# Fitting an antibody to a DUF3240 domain-containing protein

This site on a DUF3240 domain-containing protein poses a problem of mixed chemistry: acidic and basic side chains lie among leucines and alanines on helices and a loop. A binder must cover the greasy patches without stranding the charges.

Target: MPDVLLTLIMPDDIAQHVEDLLLSRPDLVPGFTVSAAEGHGSVVPLVEDTELVAGHAPRTVIRTVGPETAKREVLALIKREMPNANVFYWLIPIIEAKHI

Starting antibody Fv: VH: EVQLQQSGPELVKPGASVKISCKASGYTSTSSLMNWVKQSHGKSLEWIGDIFPNSGLTSYNQKFKARATLTVDKSSSTAYMELRSLTSEDSAVYYCVKEVFNRKYGQTDFVWGTGTTVTVSS VL: DIVMTQSPASLAVSLGQRATISCRASKSLDLLDVNLLHWYQQKPGQPPKLLIYLASNLASGVPVRFSGSGSGTDFTLNIHPVEEEDVATYYCQHTLELPLTFGSGTKLEIK

Predicted starting complex, target first:
Amino acid sequence: MPDVLLTLIMPDDIAQHVEDLLLSRPDLVPGFTVSAAEGHGSVVPLVEDTELVAGHAPRTVIRTVGPETAKREVLALIKREMPNANVFYWLIPIIEAKHI
Amino acid sequence: EVQLQQSGPELVKPGASVKISCKASGYTSTSSLMNWVKQSHGKSLEWIGDIFPNSGLTSYNQKFKARATLTVDKSSSTAYMELRSLTSEDSAVYYCVKEVFNRKYGQTDFVWGTGTTVTVSS
Amino acid sequence: DIVMTQSPASLAVSLGQRATISCRASKSLDLLDVNLLHWYQQKPGQPPKLLIYLASNLASGVPVRFSGSGSGTDFTLNIHPVEEEDVATYYCQHTLELPLTFGSGTKLEIK
Repeated sequence: MPDVLLTLIMPDDIAQHVEDLLLSRPDLVPGFTVSAAEGHGSVVPLVEDTELVAGHAPRTVIRTVGPETAKREVLALIKREMPNANVFYWLIPIIEAKHI
Repeated sequence: EVQLQQSGPELVKPGASVKISCKASGYTSTSSLMNWVKQSHGKSLEWIGDIFPNSGLTSYNQKFKARATLTVDKSSSTAYMELRSLTSEDSAVYYCVKEVFNRKYGQTDFVWGTGTTVTVSS
Repeated sequence: DIVMTQSPASLAVSLGQRATISCRASKSLDLLDVNLLHWYQQKPGQPPKLLIYLASNLASGVPVRFSGSGSGTDFTLNIHPVEEEDVATYYCQHTLELPLTFGSGTKLEIK
């Protein structure tokens, strides 16, 4: 019942495909925000040679708020359509998300 | 409301190709995923593949991958499925299926096209 | 590929009674606490129409006499009370992974 924040972290080169997938389901994801980030550590593994040498990589972060069931459904869709994609996620319960 | 209008029936010879169109009308996300499904003998349903309209990225059922090609013309909201090297086993009804948000009811829907009958006869 | 096994292949039910249709998947369809199983109705000469979304959610415009239940590998479609307009073939389908696959169908008739 409570809304959650879904955060997705991924390599930049797959980000457009993930965004297209989110746009295909506006019922599950009425809106999302995209930001750039620098990934350190192992949650989104470093795979390119330049990444392995540098110890970090550019990442795309996508955030969307809404019902937990809708966010789990969109995660399943990503897994279905991009089963080998290097996407890490987490869900955080939120107290409230409304327009002022 | 979203509607998917498909091209008319096709009568073709073995070895030929067909290209079926599926035009979306009504409100829909232009990025909505389009699927294609074969129905043999009015019963058996088989997924052929899907296409993301914005990127053109496709996925295919291995059974059809060598002979099927999915494309989209974004400017006309029309998806196409081409099937090559036809045999009598390809005689079926072919559907486009769009995963859409139904604004009238606020719910997800799988909207099916009108269907295209393909008959392969020697 | 995930095999979807429907039973029975055909079913005859009296008006006003309950029809129960089973669908079994060769692999659990539960992913991330979501059951990726759907039910369709197909009347002769028409495309399939979505009845139940994600195992138990009634699709838009579908009467409440239709209901879905189950999880994991075993799912059930119930129609109660059965009405004349329910004469059709019913299919289950999963959307867990590619390729998407369908059950072989259950034909419902009024006896």

All structures and binding effects here are computed, and none is measured in a laboratory. Antibody residues are marked VH or VL and numbered sequentially along each chain; unmarked residues are the target's. Each round alters the incumbent, the best design so far, and is compared with it.

## Round 1

What follows from VH Asn54→Ser + Ser59→His + Phe101→Asn? The original residues respectively graze Asp20, graze Glu81 and rest on Pro26 and Asp27.

Result: The calculation has no preference, so the incumbent stays. VH His59 hydrogen-bonds to Glu81 and VH Asn101 keeps the loop contacts, but losing the VL Tyr53 bond to Glu73 may offset any gain.

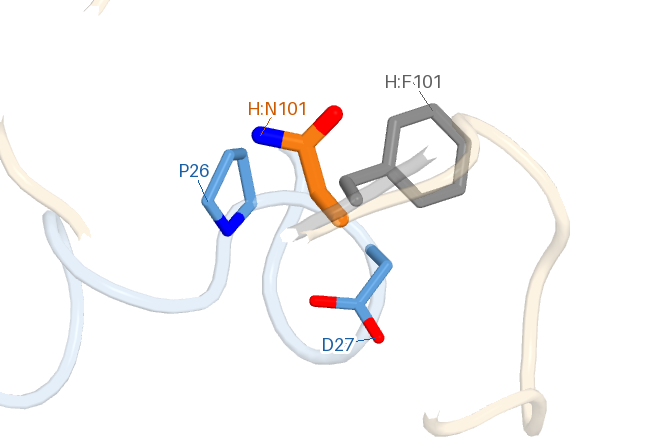
VH Phe101→Asn beside Pro26 and Asp27, with the old side chain gray, the new one orange and target residues blue. Here and below, any dashes link polar atoms that lie close in one sampled model; the text follows the consensus of the predictions, so the two can differ.

## Round 2

VH Ser32 brushes Ser24, VH Phe101 lies on Pro26 and Asp27, and VL Thr95 brushes Arg80. How does VH Ser32→Leu + Phe101→Leu + VL Thr95→Asp fare?

Result: It is strongly disfavored by the calculation. No reliable pose emerges, leaving the cause open.

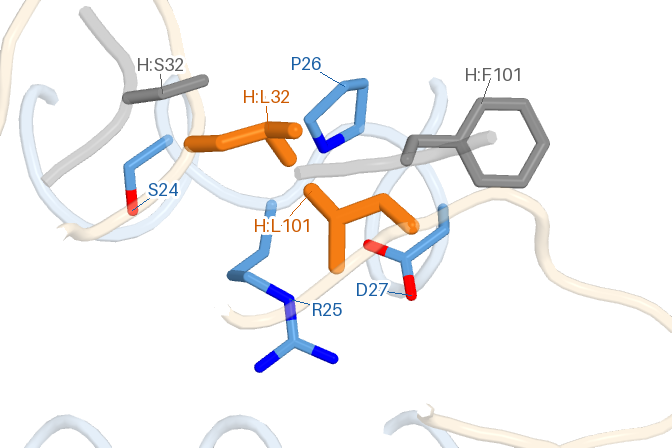
VH Ser32→Leu + Phe101→Leu with Ser24, Arg25, Pro26 and Asp27.

## Round 3

VH Asp50 sits near the like-charged Glu81, and VH Phe101 meets the loop. What does VH Asp50→Phe + Phe101→Tyr do?

Result: The pair is predicted to destabilize the complex severely, and the pose becomes uncertain. Removing a repulsion may not compensate for inserting a bulky ring.

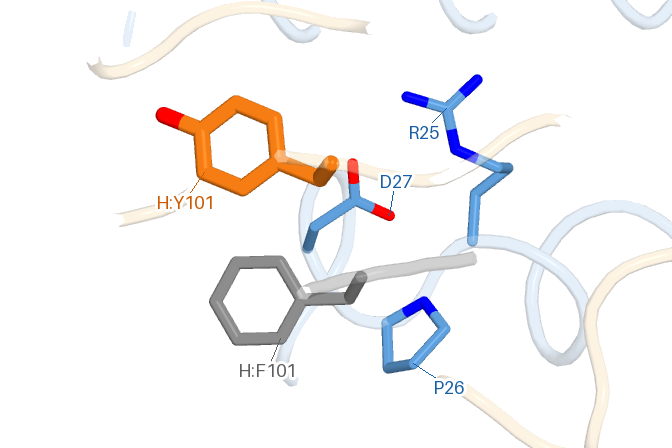
VH Phe101→Tyr with Arg25, Pro26 and Asp27.

## Round 4

What about VH Leu57→Met + Phe101→Leu, where the old residues touch His17 and the Pro26–Asp27 stretch respectively?

Result: Predicted stability is about the same. Methionine keeps the His17 contact, while leucine reaches only Asp27. VH Leu101 thus seems tolerable, pointing to its companions in round 2.

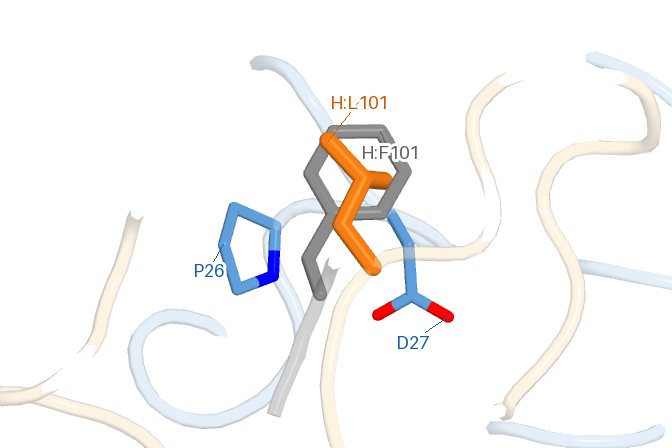
VH Phe101→Leu with Pro26 and Asp27.

## Round 5

VH Ser29 has no steady contact, VH Leu57 touches His17, and VH Glu99 forms a salt bridge with Arg80. How does VH Ser29→Phe + Leu57→Lys + Glu99→Tyr compare?

Result: The calculation heavily disfavors it and finds no dependable pose. Removing Arg80's acidic partner is a plausible cause, though not isolated.

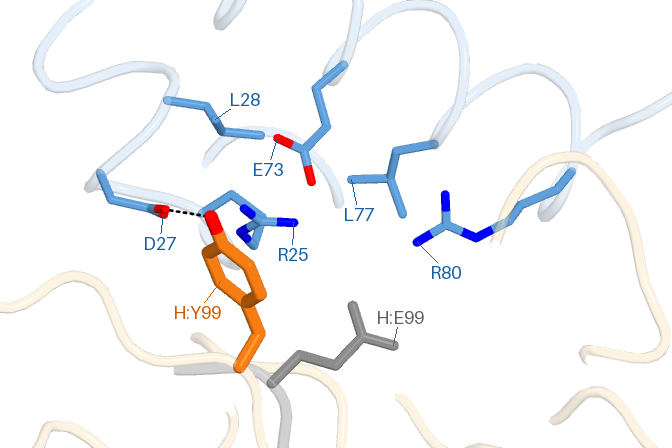
VH Glu99→Tyr amid Arg25, Asp27, Glu73 and Arg80.

## Round 6

Both VH Ser32 and VH Leu33 graze Ser24, the leucine also skirting Arg80 and Glu81. What happens with VH Ser32→Tyr + Leu33→Arg?

Result: Marked destabilization is predicted, without a trustworthy pose. As in round 2, VH position 32 grows, so crowding is a possibility.

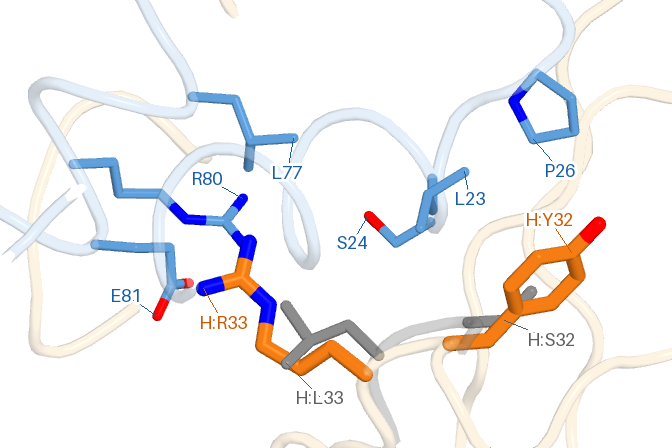
VH Ser32→Tyr + Leu33→Arg, overlaid on the incumbent's pose near Ser24, Arg80 and Glu81.

## Round 7

What comes of VH Leu33→Asp + Phe101→Leu + VL Leu36→Val? The first lies near Arg80 and Glu81, the second on the loop, the third against Ala76.

Result: This set is sharply disfavored by the calculation, with no settled pose. Since round 4 tolerates VH Leu101, the new charge or the shortened reach toward Ala76 is the likelier cause.

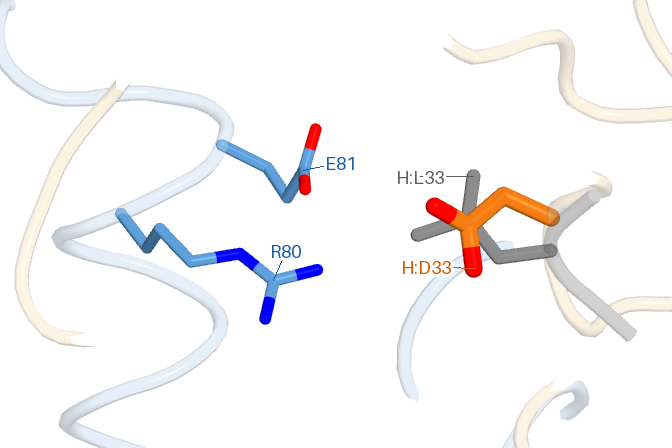
VH Leu33→Asp, overlaid on the incumbent's pose near Arg80 and Glu81.

## Round 8

VH Ser31 hydrogen-bonds to Leu23's backbone, VL Tyr53 bonds to Arg25 and Glu73, and VL Thr95 brushes Arg80. What is the effect of VH Ser31→Asn + VL Tyr53→Phe + Thr95→Ile?

Result: The complex is predicted to be far less stable, and its pose is unresolved. Phenylalanine lacks tyrosine's hydrogen-bonding hydroxyl, which may contribute.

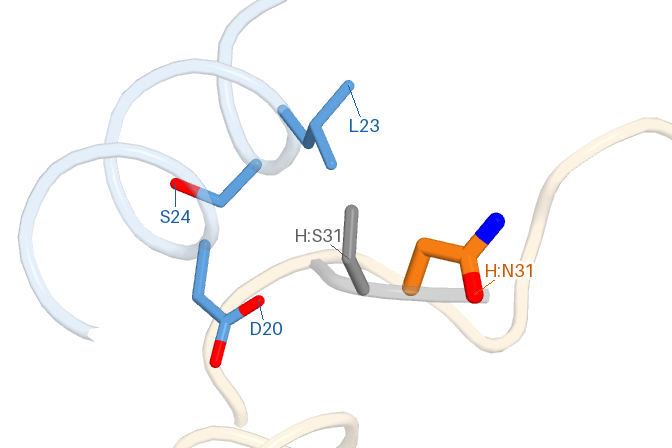
VH Ser31→Asn, overlaid on the incumbent's pose near Asp20, Leu23 and Ser24.

## Round 9

VH Asn54 and VH Ser55 scarcely reach Asp20; VL Leu32 lies against Arg72 and Leu75. How does VH Asn54→Tyr + Ser55→Ile + VL Leu32→Val fare?

Result: The calculation favors it, and it becomes the incumbent. The pose shifts, rearranging several hydrogen bonds. VH Tyr54 covers Leu23, VH Ile55 meets Asp20, and VL Val32 touches Leu75 and Tyr89 while keeping its backbone bond to Arg72. Broader nonpolar contact probably helps.

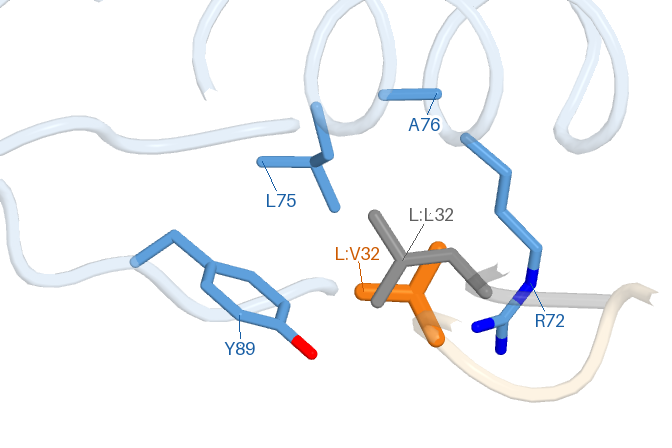
VL Leu32→Val with Arg72, Leu75, Ala76 and Tyr89.

## Round 10

VH Ser31 now bonds to Arg25, VH Val100 grazes Arg25 and Asp27, and VH Arg103 bonds to Asp27's backbone. What does VH Ser31→Val + Val100→Asn + Arg103→Ile do?

Result: It is neither favored nor disfavored by the calculation. Both hydrogen bonds go, perhaps balanced by VH Ile103 settling on Pro67.

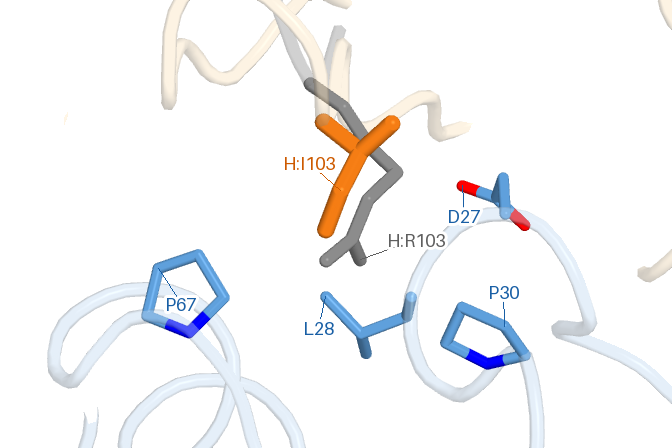
VH Arg103→Ile with Asp27, Leu28, Pro30 and Pro67.

## Round 11

With the same loop contacts to start from, what follows from VH Val100→Tyr + Arg103→Gln?

Result: These changes are predicted to stabilize the complex and are carried forward. VH Tyr100 rests on Asp27, while VH Gln103 touches Pro30 and bonds to the backbones of Asp27 and Leu28. An amide can both donate and accept hydrogen bonds, which may suit this loop.

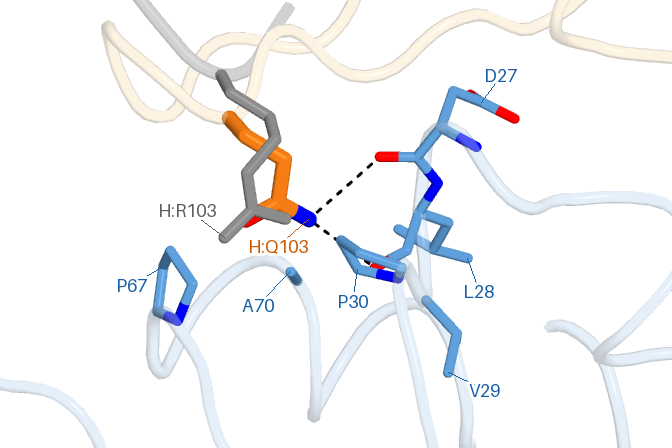
VH Arg103→Gln with Asp27, Leu28, Val29 and Pro30.

## Round 12

VH Leu57 touches His17, VH Phe101 now spans Leu28, Pro67, Thr69 and Ala70, and VL Leu98 lies on Arg80. How does VH Leu57→Lys + Phe101→Tyr + VL Leu98→His compare?

Result: Favored by the calculation, all three enter the incumbent. VH Lys57 forms a salt bridge with Glu81, and VL His98 hydrogen-bonds to it, plausibly satisfying that acid better. VH Tyr101 covers Asp27, Leu28 and Ala70. Both VH changes appear in earlier disfavored sets, so context matters.

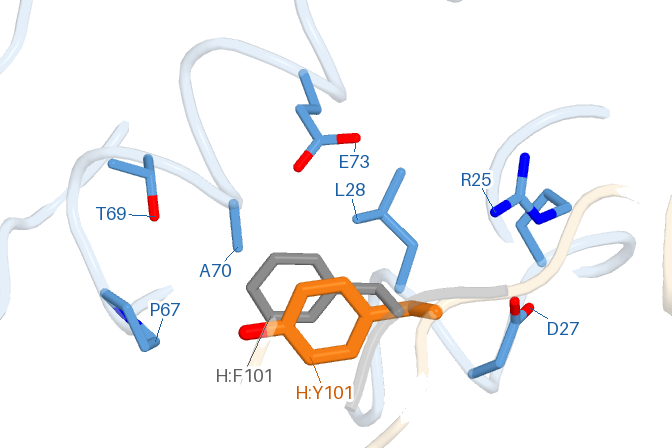
VH Phe101→Tyr with Asp27, Leu28, Thr69 and Ala70.

## Round 13

What happens with VH Ser32→Gly + Leu33→Ile + Phe52→Met? The first two touch lightly, while the ring contacts Leu21, Ser24, Arg25, Leu77 and Glu81.

Result: No real shift in stability is predicted. VH Gly32 bonds to Asp27 and VH Ile33 meets Arg25, perhaps offsetting methionine's smaller footprint and the lost salt bridge between VH Glu99 and Arg25.

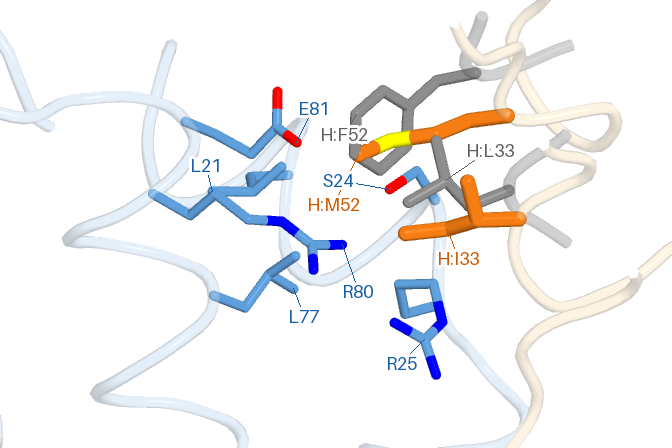
VH Leu33→Ile + Phe52→Met with Leu21, Ser24, Arg25 and Glu81.

## Round 14

VH Ser32 grazes Ser24, and VH Lys104 has no steady partner. What about VH Ser32→Gly + Lys104→Asp?

Result: The calculation rates it level with the incumbent. Glycine's backbone bond to Asp27 again accompanies loss of the Arg25 salt bridge, apparently an even trade. VH Asp104 finds no partner either.

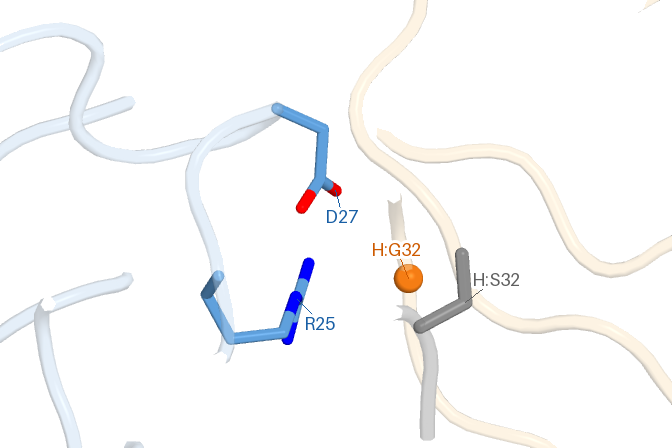
VH Ser32→Gly with Arg25 and Asp27.

## Round 15

VL Asp33 brushes Arg72; VL His98 touches Arg80 and bonds to Glu81. What does VL Asp33→Gly + His98→Leu do?

Result: Predicted stability hardly moves. Leucine keeps the Arg80 contact but not the Glu81 bond, suggesting that histidine is not the main source of round 12's gain.

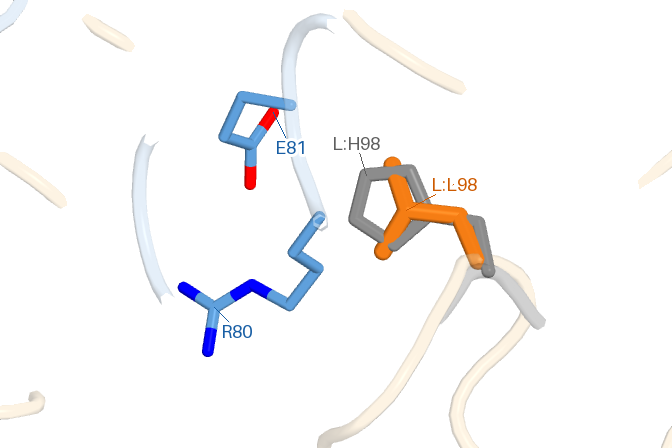
VL His98→Leu with Arg80 and Glu81.

## Round 16

VH Leu33 skirts Arg25, Arg80 and Glu81, VL Val32 contacts Arg72, Leu75 and Tyr89, and VL Glu97 grazes Arg80. How does VH Leu33→Lys + VL Val32→Trp + Glu97→Lys fare?

Result: It is predicted to destabilize the complex greatly. VH Lys33 pairs with Glu81 but sits close to Arg80, as does VL Lys97 more loosely, so repulsion may outweigh the new bridge. Tryptophan reaches no additional residues.

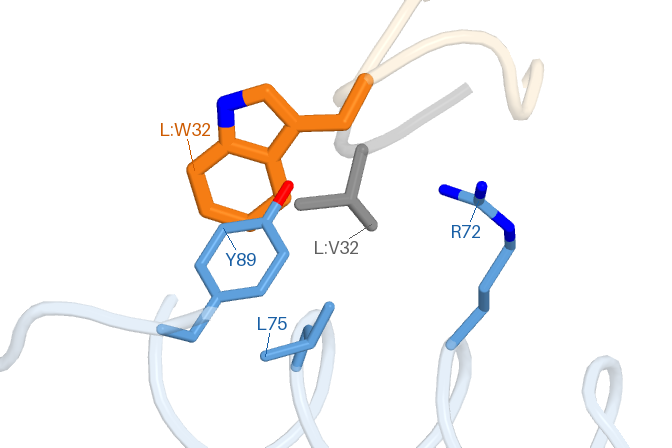
VL Val32→Trp with Arg72, Leu75 and Tyr89.

## Round 17

VL Val34 rests on Arg72, and VL His98 engages Arg80 and Glu81. What comes of VL Val34→Trp + His98→Asp?

Result: The calculation disfavors the pair. Tryptophan spreads over Thr69, Arg72 and Glu73, but VL Val32 loses its packing on Arg72 and Leu75. Aspartate bridges to Arg80 while approaching the like-charged Glu81. Either trade could explain the loss.

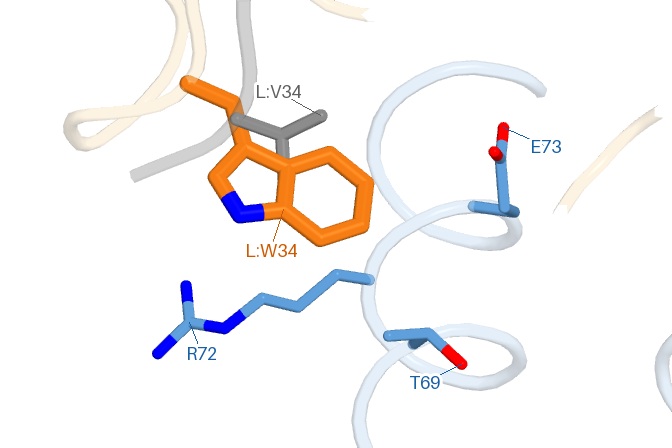
VL Val34→Trp with Thr69, Arg72 and Glu73.

## Round 18

VH Tyr100 now only grazes the loop, VH Gln103 bonds to Asp27's backbone, and VL Leu31 covers Ala76 and Lys79. What follows from VH Tyr100→Phe + Gln103→Asn + VL Leu31→Asp?

Result: A large loss of stability is predicted. The shorter VH Asn103 loses contact, and VL Asp31 bridges to Lys79 but leaves Ala76. As round 10 tolerates losing the bond at VH position 103, replacing leucine with a charge is the stronger suspect.

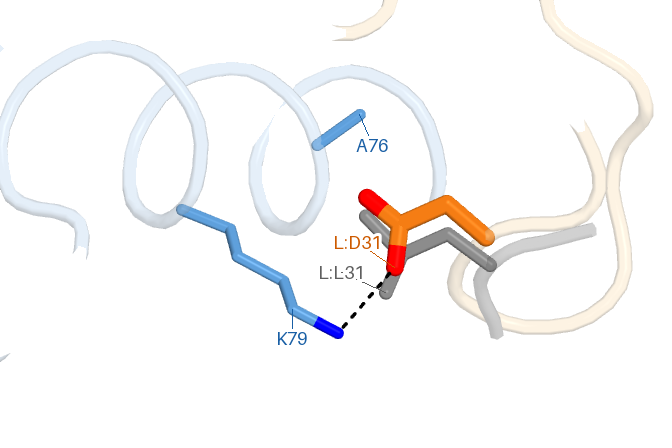
VL Leu31→Asp with Ala76 and Lys79.

## What the target wants

The best design combines rounds 9, 11 and 12. It has a confidently modelled interface and is strongly favored over the start by the calculation.

Final design: VH: EVQLQQSGPELVKPGASVKISCKASGYTSTSSLMNWVKQSHGKSLEWIGDIFPYIGKTSYNQKFKARATLTVDKSSSTAYMELRSLTSEDSAVYYCVKEYYNQKYGQTDFVWGTGTTVTVSS VL: DIVMTQSPASLAVSLGQRATISCRASKSLDLVDVNLLHWYQQKPGQPPKLLIYLASNLASGVPVRFSGSGSGTDFTLNIHPVEEEDVATYYCQHTLEHPLTFGSGTKLEIK

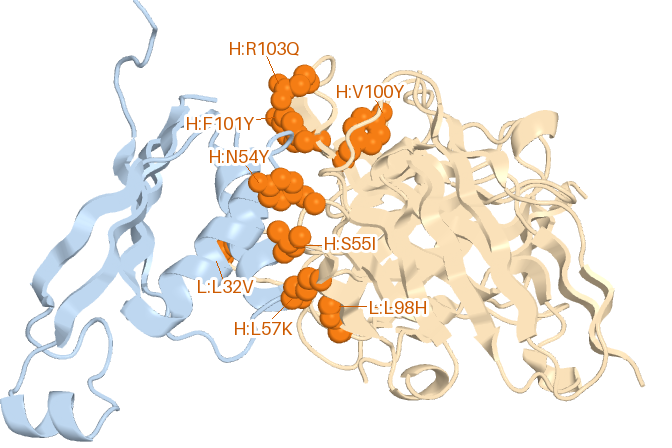
The final complex, with the target pale blue, the antibody pale orange and side chains differing from the start as orange spheres.

The predictions favor nonpolar cover for the helices: VH Phe52 (or methionine) over Leu21, VH Tyr54 and VH Ile55 by Ser24 and Asp20, and aliphatic residues at VL positions 31, 32, 34 and 36 along Arg72 to Lys79. At the Asp27 loop they favor VH Tyr100, VH Tyr101 and the backbone-bonding VH Gln103, although other residues are tolerated there.

They also favor well-placed polar partners: VH Glu99 for Arg25 and Arg80, VH Lys57 for Glu81, and VL Tyr53 for Glu73. Because changes come in groups, these individual roles remain inferences.

The calculations argue against bulk at VH positions 32 and 50, any charge at VH position 33, and acids at VL positions 31 and 98. With Arg80 and Glu81 side by side, a charge that attracts one can easily repel the other.